Editing a minibinder against an Alteromonas Hpt domain-containing protein

The starting design is a 63-residue minibinder that lays two helices against a mostly helical site on its target, an Hpt domain-containing protein from Alteromonas.

Target sequence: MERAMRTENEFRNLSNHQPIWDKQEALRRLGNNASLLHTIAGMFIAQMEDKLAELNSALEKGDHEATRFVSHSIKGNAGDVGAVAVHKMAAELEKLAKAQNLDDINAVMPLFTATVSATLAAMGEE

Starting binder sequence: SLRRRKRELKVDLAEVAALYERVKADGESPWLAEQLKLAYPEFYRELMAVIAVVGPGDDDDED

Backbone model:
Amino acid sequence: MERAMRTENEFRNLSNHQPIWDKQEALRRLGNNASLLHTIAGMFIAQMEDKLAELNSALEKGDHEATRFVSHSIKGNAGDVGAVAVHKMAAELEKLAKAQNLDDINAVMPLFTATVSATLAAMGEE
Amino acid sequence: SLRRRKRELKVDLAEVAALYERVKADGESPWLAEQLKLAYPEFYRELMAVIAVVGPGDDDDED
Repeated sequence: MERAMRTENEFRNLSNHQPIWDKQEALRRLGNNASLLHTIAGMFIAQMEDKLAELNSALEKGDHEATRFVSHSIKGNAGDVGAVAVHKMAAELEKLAKAQNLDDINAVMPLFTATVSATLAAMGEE
Repeated sequence: SLRRRKRELKVDLAEVAALYERVKADGESPWLAEQLKLAYPEFYRELMAVIAVVGPGDDDDED
């Protein structure tokens, strides 16, 4: 209980205090080409929807290795595209999955999912 | 052929190729490098064809 509350508080702080999307850094990595950013963001959006479904399936099965693998993938993709909040949350999900602590992951999935949805919405407006 | 196609495709493909090389060399954004290949396969196929067949610096009438 105390550990799950700490994880929930950490995710709440991330959702409240981290930039949802560092668009300027994403642009810089793509040579300030807005058309490229639009294309890459669209690819991230489509892939992230699939990865959320994979993550939820792994959690439902109690499959900690699949949960770790998908969390690692989300961390990498989000980091590359400047989705800072999702990147940091996914890094924590990966850490919890390595520790086989799926209960703490399940406790924060509503906050994680909401953060992903907000990120994808911000990217889709571009 | 490839030299002419490269000039006809102009700055956009050259820009993507340069970005791909920079992102790849950086090594910190492997997903991004892969997406550039998937989104713009023409630059990558041309890059690999030039490296494999023609070689760098084949911009004159040399065959």

On the binder's first helix, Glu15 hydrogen-bonds to target Asn33 and Leu19 rests on target Leu30. On its second, Trp31 and Leu32 lie against a patch around target Ile40 and Asp80, Gln35 hydrogen-bonds to target Gln47, and Leu36, Ala39 and Tyr40 cover target Leu36, Thr39 and Met43.

All structures and changes in binding here are computed predictions, not measurements. Edits are to the binder, and each candidate is compared with the parent, the best design so far.

Problem 1. What does R45K do on the second helix? Solution. Predicted binding is essentially unchanged, and the parent stays. Neither arginine nor lysine makes lasting contact with the target here, and the positive charge is preserved.

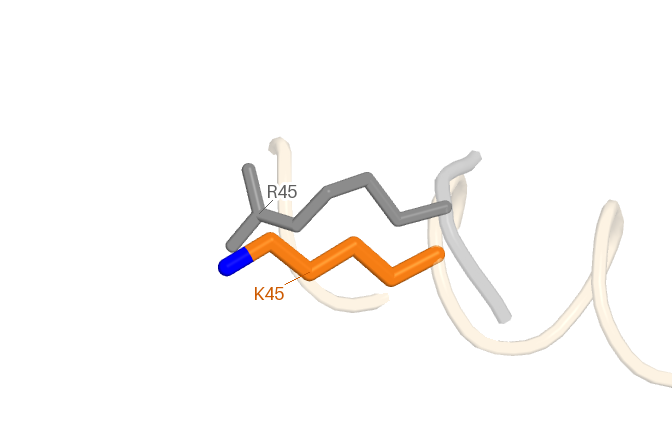
R45K is shown with no target residue near enough to draw; close-ups color the old side chain gray, the new one orange and target residues blue. The close-ups each come from a single predicted structure, whose polar contacts are dashed; the description keeps to bonds found in a majority of the models.

Problem 2. How does Q35E, on the same helix, fare? Solution. It is strongly disfavored by the calculation and dropped. Binder Gln35 packs against target Met43 and hydrogen-bonds to target Gln47, whereas the candidate has no reliable placement. Glutamate has a similar shape, but probably suffers from losing the amide's hydrogen-bond donor and setting a charge against methionine.

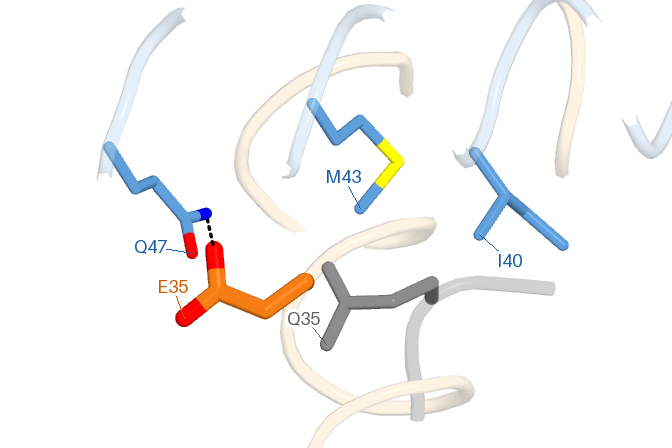
Q35E is shown with target Ile40, Met43 and Gln47.

Problem 3. What follows from V11K on the first helix? Solution. The candidate comes out ahead in the prediction and becomes the parent. Neither side chain steadily touches the target, so the benefit seems indirect. Binder Asp12 gains a hydrogen bond to target Asn33, and binder Val16 and Phe43 settle onto target Leu36. Meanwhile, binder Ala39 and Tyr40 lose their packing on target Met43 and Leu36, respectively.

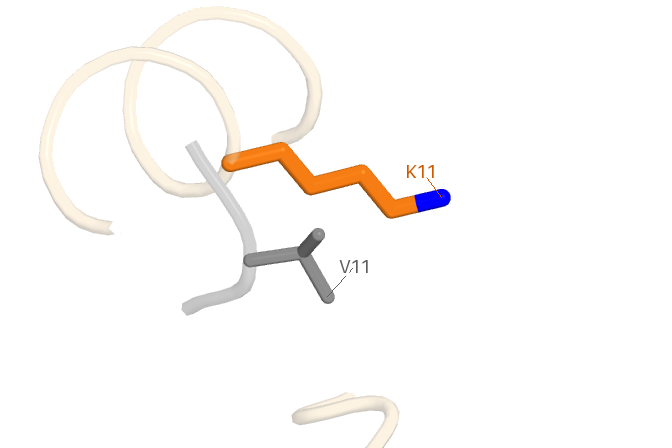
V11K is shown with no target residue in drawing range.

Problem 4. Does F43I, on the second helix, alter the prediction? Solution. The calculation is about neutral, so the parent is retained. Binder Phe43 lies on target Leu36 and Thr39, while the smaller isoleucine keeps no steady contact. The ring's packing therefore appears dispensable in this parent.

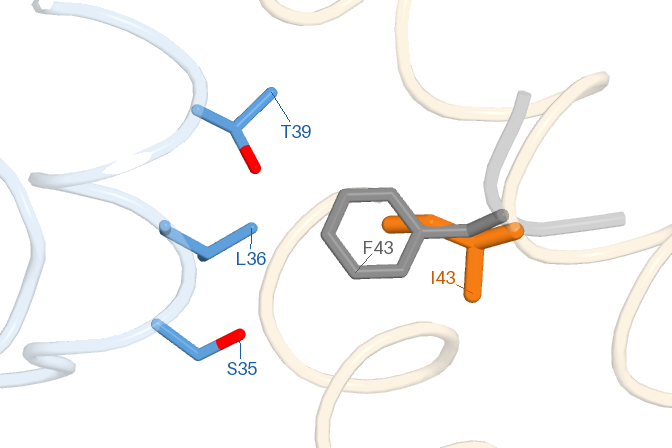
F43I is shown with target Ser35, Leu36 and Thr39.

Problem 5. What is the effect of R22D + L38I, one edit on each helix? Solution. Predicted binding is much weaker, and neither edit is kept. Binder Arg22 hydrogen-bonds to the backbone of target Arg29, and binder Leu38 grazes target Met43; the candidate cannot be placed with confidence. Aspartate lacks arginine's reach and donor groups, and isoleucine suits helices less than leucine, so either edit could be responsible.

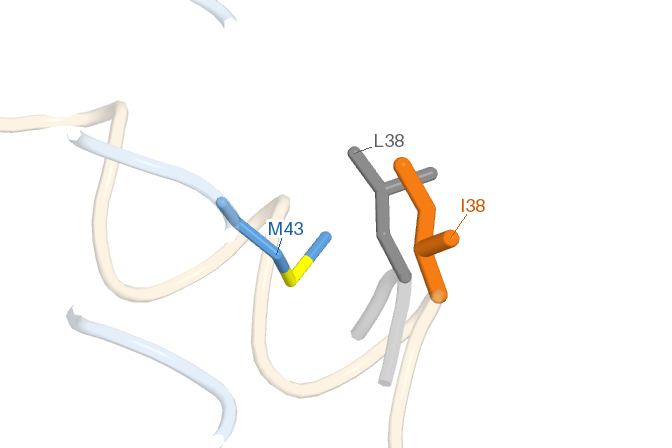
L38I is shown with target Met43.

Problem 6. How does L13V + V16T, on the first helix, compare? Solution. The pair is computed to be favorable and is carried forward. Binder position 13 has no steady target contact before or after. Binder Val16 packs against target Leu36, which the more polar threonine only brushes. These contacts do not explain the gain, and neither edit can be credited alone.

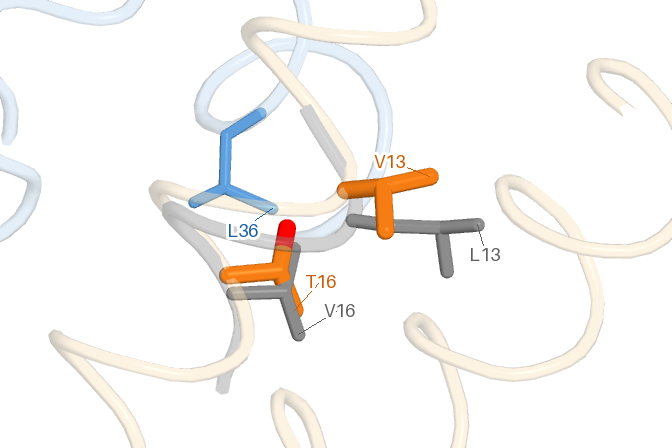
L13V + V16T is shown with target Leu36.

Problem 7. What happens with K11F? Solution. It is predicted to destabilize the complex greatly, and Lys11 stays. Binder Lys11 only skims target Asn33, whereas phenylalanine packs against target Asn33 and Leu36, and the binder shifts. Binder Ala39 and Tyr40 regain their packing, but binder Asp12 loses its hydrogen bonds to target Asn33 and Ser35, and binder Trp31 its backbone bond to target Asp80. Binder Arg22 also nears the like-charged target Arg29. The added packing seems to cost a better polar arrangement.

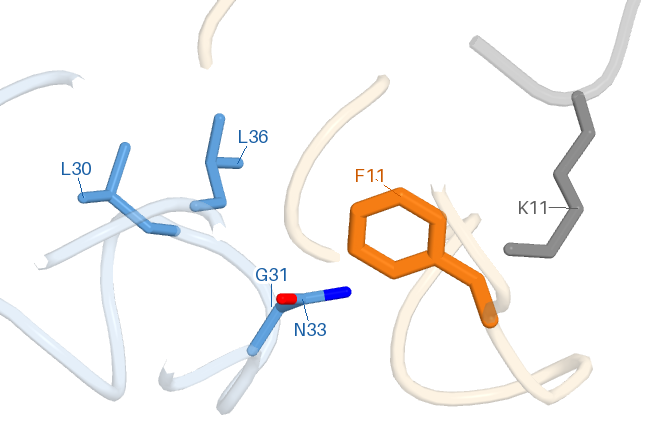
K11F is shown with target Leu30, Gly31, Asn33 and Leu36, the old binder laid onto the new pose.

Problem 8. Where does K11L + W31N stand? Solution. It comes out far behind in the prediction and is discarded, with no dependable pose. Binder Lys11 makes only glancing contact, but binder Trp31 spans target Ile40, Phe44, Gln47, Asn77, Asp80 and Val81 and hydrogen-bonds to Gln47. Small, polar asparagine could hardly cover that surface. It is the likelier cause, though the edits are not separated.

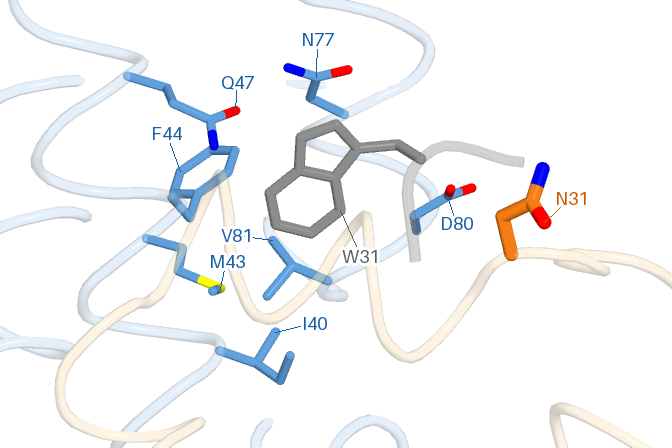
W31N is shown on the parent's pose with target Ile40, Met43, Phe44, Gln47, Asn77, Asp80 and Val81.

Problem 9. What does E15R + L19F do on the first helix? Solution. The pair is computed to be highly unfavorable, and the parent stands. Binder Glu15 hydrogen-bonds to target Asn33 and binder Leu19 sits on target Leu30, but the candidate's position is uncertain. One edit reverses a charge and the other adds bulk; this comparison cannot tell their effects apart.

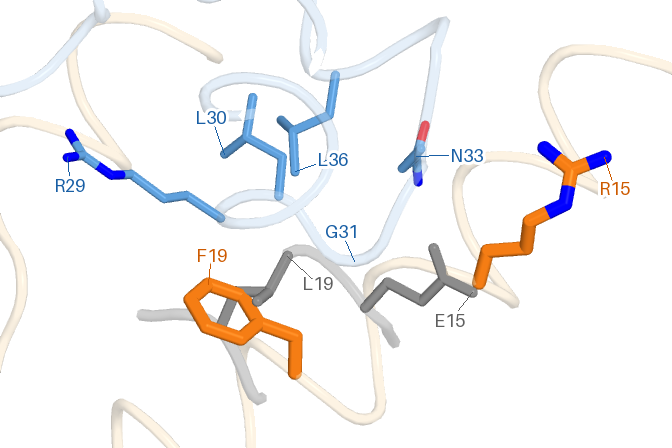
E15R + L19F is shown on the parent's pose with target Arg29, Leu30, Gly31, Asn33 and Leu36.

Problem 10. And L19F by itself? Solution. Predicted binding is again far weaker, so Leu19 remains. The leucine's fit against target Leu30 gives way to an unreliable pose, suggesting that a rigid ring is poorly accommodated. Since L19F suffices for a large loss, the effect of E15R remains unknown.

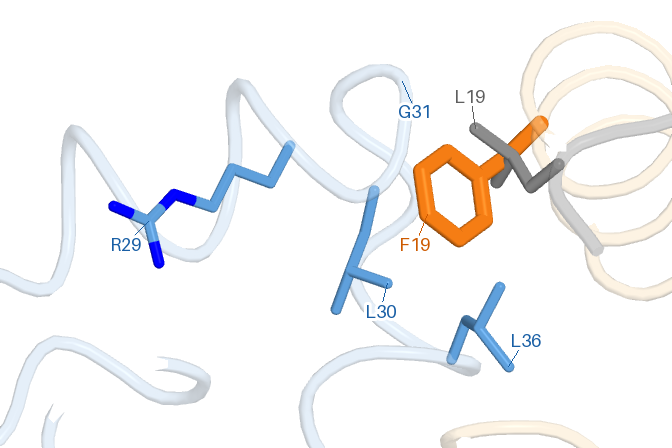
L19F is shown on the parent's pose with target Arg29, Leu30, Gly31 and Leu36.

Problem 11. How does S29R, in the loop between the binder's helices, fare? Solution. It comes out about level in the prediction and is not adopted. Binder Ser29 lightly touches target Asp80. Arginine packs against target Arg29 and Asp80 but brings its positive charge near target Arg28 and Arg29, so packing and repulsion may cancel.

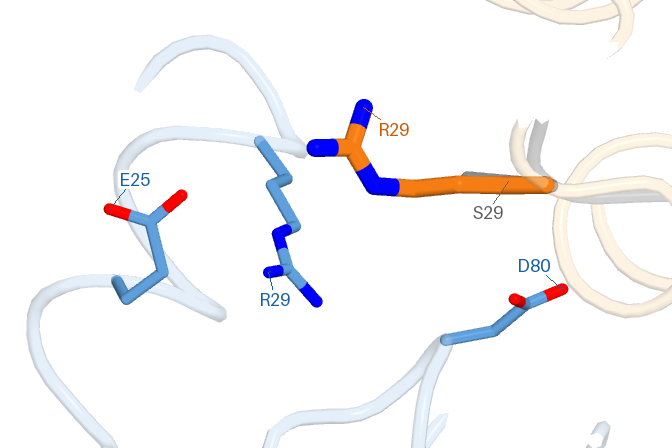
S29R is shown with target Glu25, Arg29 and Asp80.

Problem 12. What comes of L32V on the second helix? Solution. It is heavily disfavored by the calculation and set aside. Binder Leu32 nestles against target Leu30, Ile40 and Asp80, and its backbone hydrogen-bonds to Asp80. With valine, no convincing pose emerges. The shorter side chain, branched close to the backbone, probably cannot fill the same space.

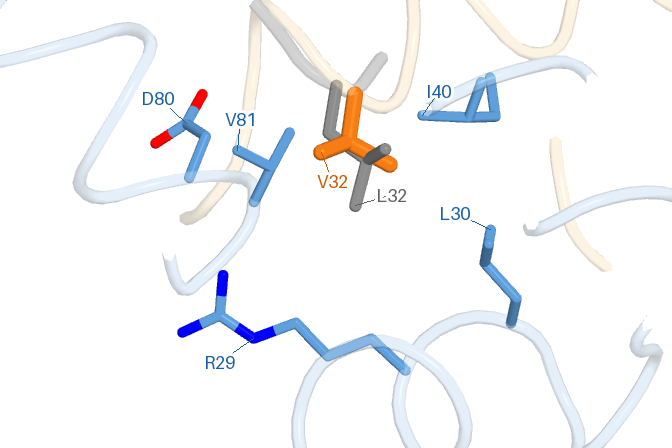
L32V is shown with target Arg29, Leu30, Ile40, Asp80 and Val81.

Problem 13. What does D12H do on the first helix? Solution. It is predicted to destabilize the complex severely, and Asp12 stays. The binder's aspartate hydrogen-bonds to target Asn33 and Ser35, while histidine merely brushes those residues and target Leu36. The bulkier, largely neutral ring seems unable to replace a compact carboxylate.

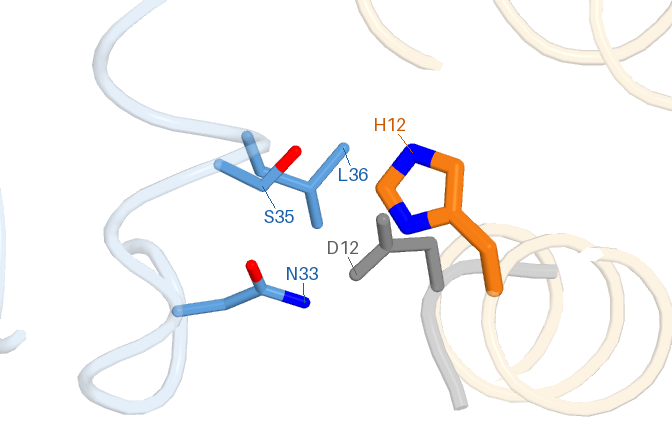
D12H is shown with target Asn33, Ser35 and Leu36.

Problem 14. How does D26S, late in the first helix, compare? Solution. It is favored by the calculation, and the candidate becomes the parent. Neither residue holds a contact with the target. Elsewhere, binder Ser29 gains a hydrogen bond to target Asp80 as binder Trp31 loses its backbone bond there, and binder Phe43 packs against target Ser35. The edit may act indirectly, by letting the neighboring loop resettle.

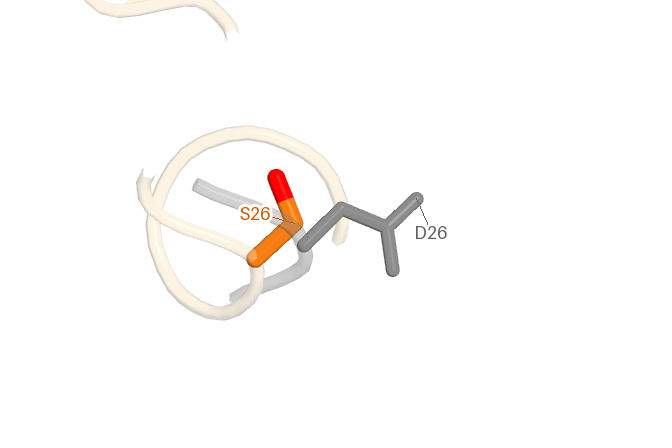
D26S is shown with no target residue close enough to draw.

Problem 15. What follows from Y44A on the second helix? Solution. Predicted binding hardly moves, and the parent is kept. Neither tyrosine nor alanine steadily engages the target, which probably explains why removing a large ring matters so little.

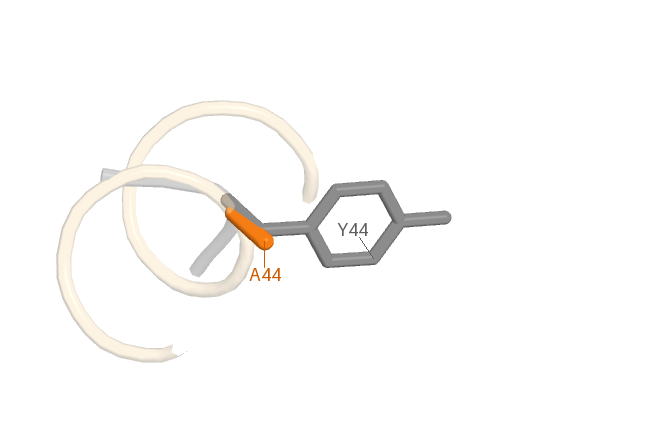
Y44A is shown with no target residue in drawing range.

Problem 16. What is the result of L19V + F43Q? Solution. The pair is computed to be very unfavorable and is dropped. Binder Val19 still meets target Leu30 and also touches target Leu36, which binder Gln43 only grazes, giving up phenylalanine's packing there and on target Ser35. Binder Ser29 loses its bond to target Asp80, although binder Arg22 and Trp31 recover earlier hydrogen bonds and binder Leu36 packs against target Ile40. The earlier tolerance of F43I hints at L19V, but polar glutamine could also be responsible.

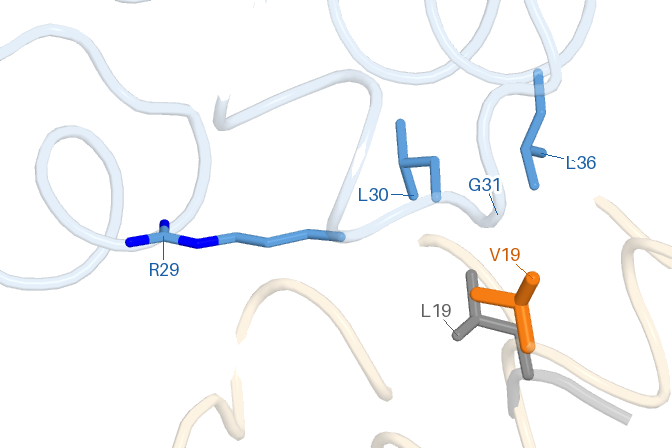
L19V is shown with target Arg29, Leu30, Gly31 and Leu36.

Problem 17. How does D12Q fare? Solution. Predicted binding is weaker, and the parent stays. Like aspartate, glutamine hydrogen-bonds to target Asn33 and Ser35. Binder Trp31 replaces Ser29 in bonding to target Asp80, binder Phe43 moves from target Ser35 to Thr39, and binder Leu38 packs against target Met43. Together with D12H, this suggests that aspartate's charge or short reach matters beyond the hydrogen bonds themselves.

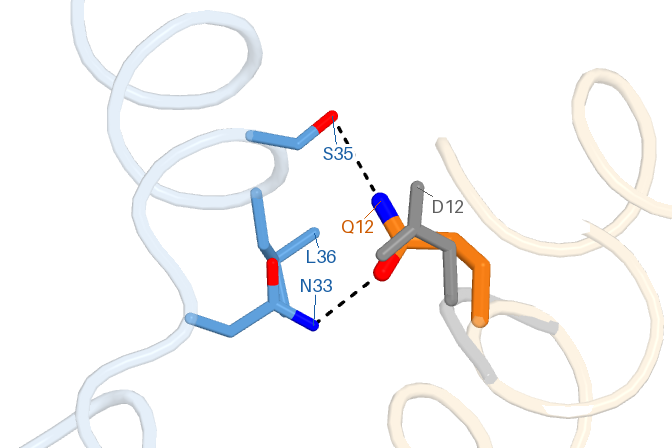
D12Q is shown with target Asn33, Ser35 and Leu36.

The best design overall carries V11K + L13V + V16T + D26S. Its predicted binding is much stronger than the starting design's, and its interface is modelled with confidence.

Final binder sequence: SLRRRKRELKKDVAETAALYERVKASGESPWLAEQLKLAYPEFYRELMAVIAVVGPGDDDDED

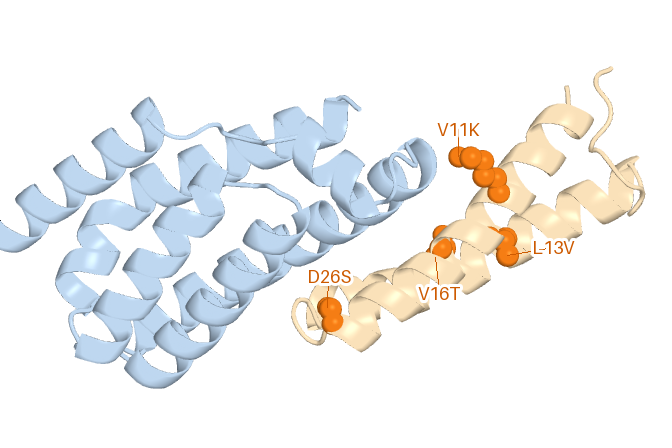
The final complex is shown with the target pale blue, the binder pale orange and side chains that differ from the start as orange spheres.

For this target, the predictions favor a hydrophobic core on the binder: a large aromatic, Trp31, over the patch around target Ile40, Phe44 and Val81, with Leu32 against target Leu30 and Ile40, and Leu19 against target Leu30. Around it they favor a neutral amide, Gln35, facing target Met43 and Gln47, and a short acid, Asp12, facing target Asn33 and Ser35. Binder Glu15 and Ser29 add hydrogen bonds, and binder Leu36 and Phe43 cover target Leu36, though these are not shown to be essential.

Away from the core, the predictions favor Lys11, Ser26 and the Val13 and Thr16 pair, none making firm target contact, and they tolerate the edits tried at binder positions 44 and 45. They argue against phenylalanine at binder position 11 or 19, valine at 32, glutamate at 35, and histidine or glutamine at 12. Shrinking Trp31 or making Arg22 acidic also looks risky, although each is tested only alongside another edit.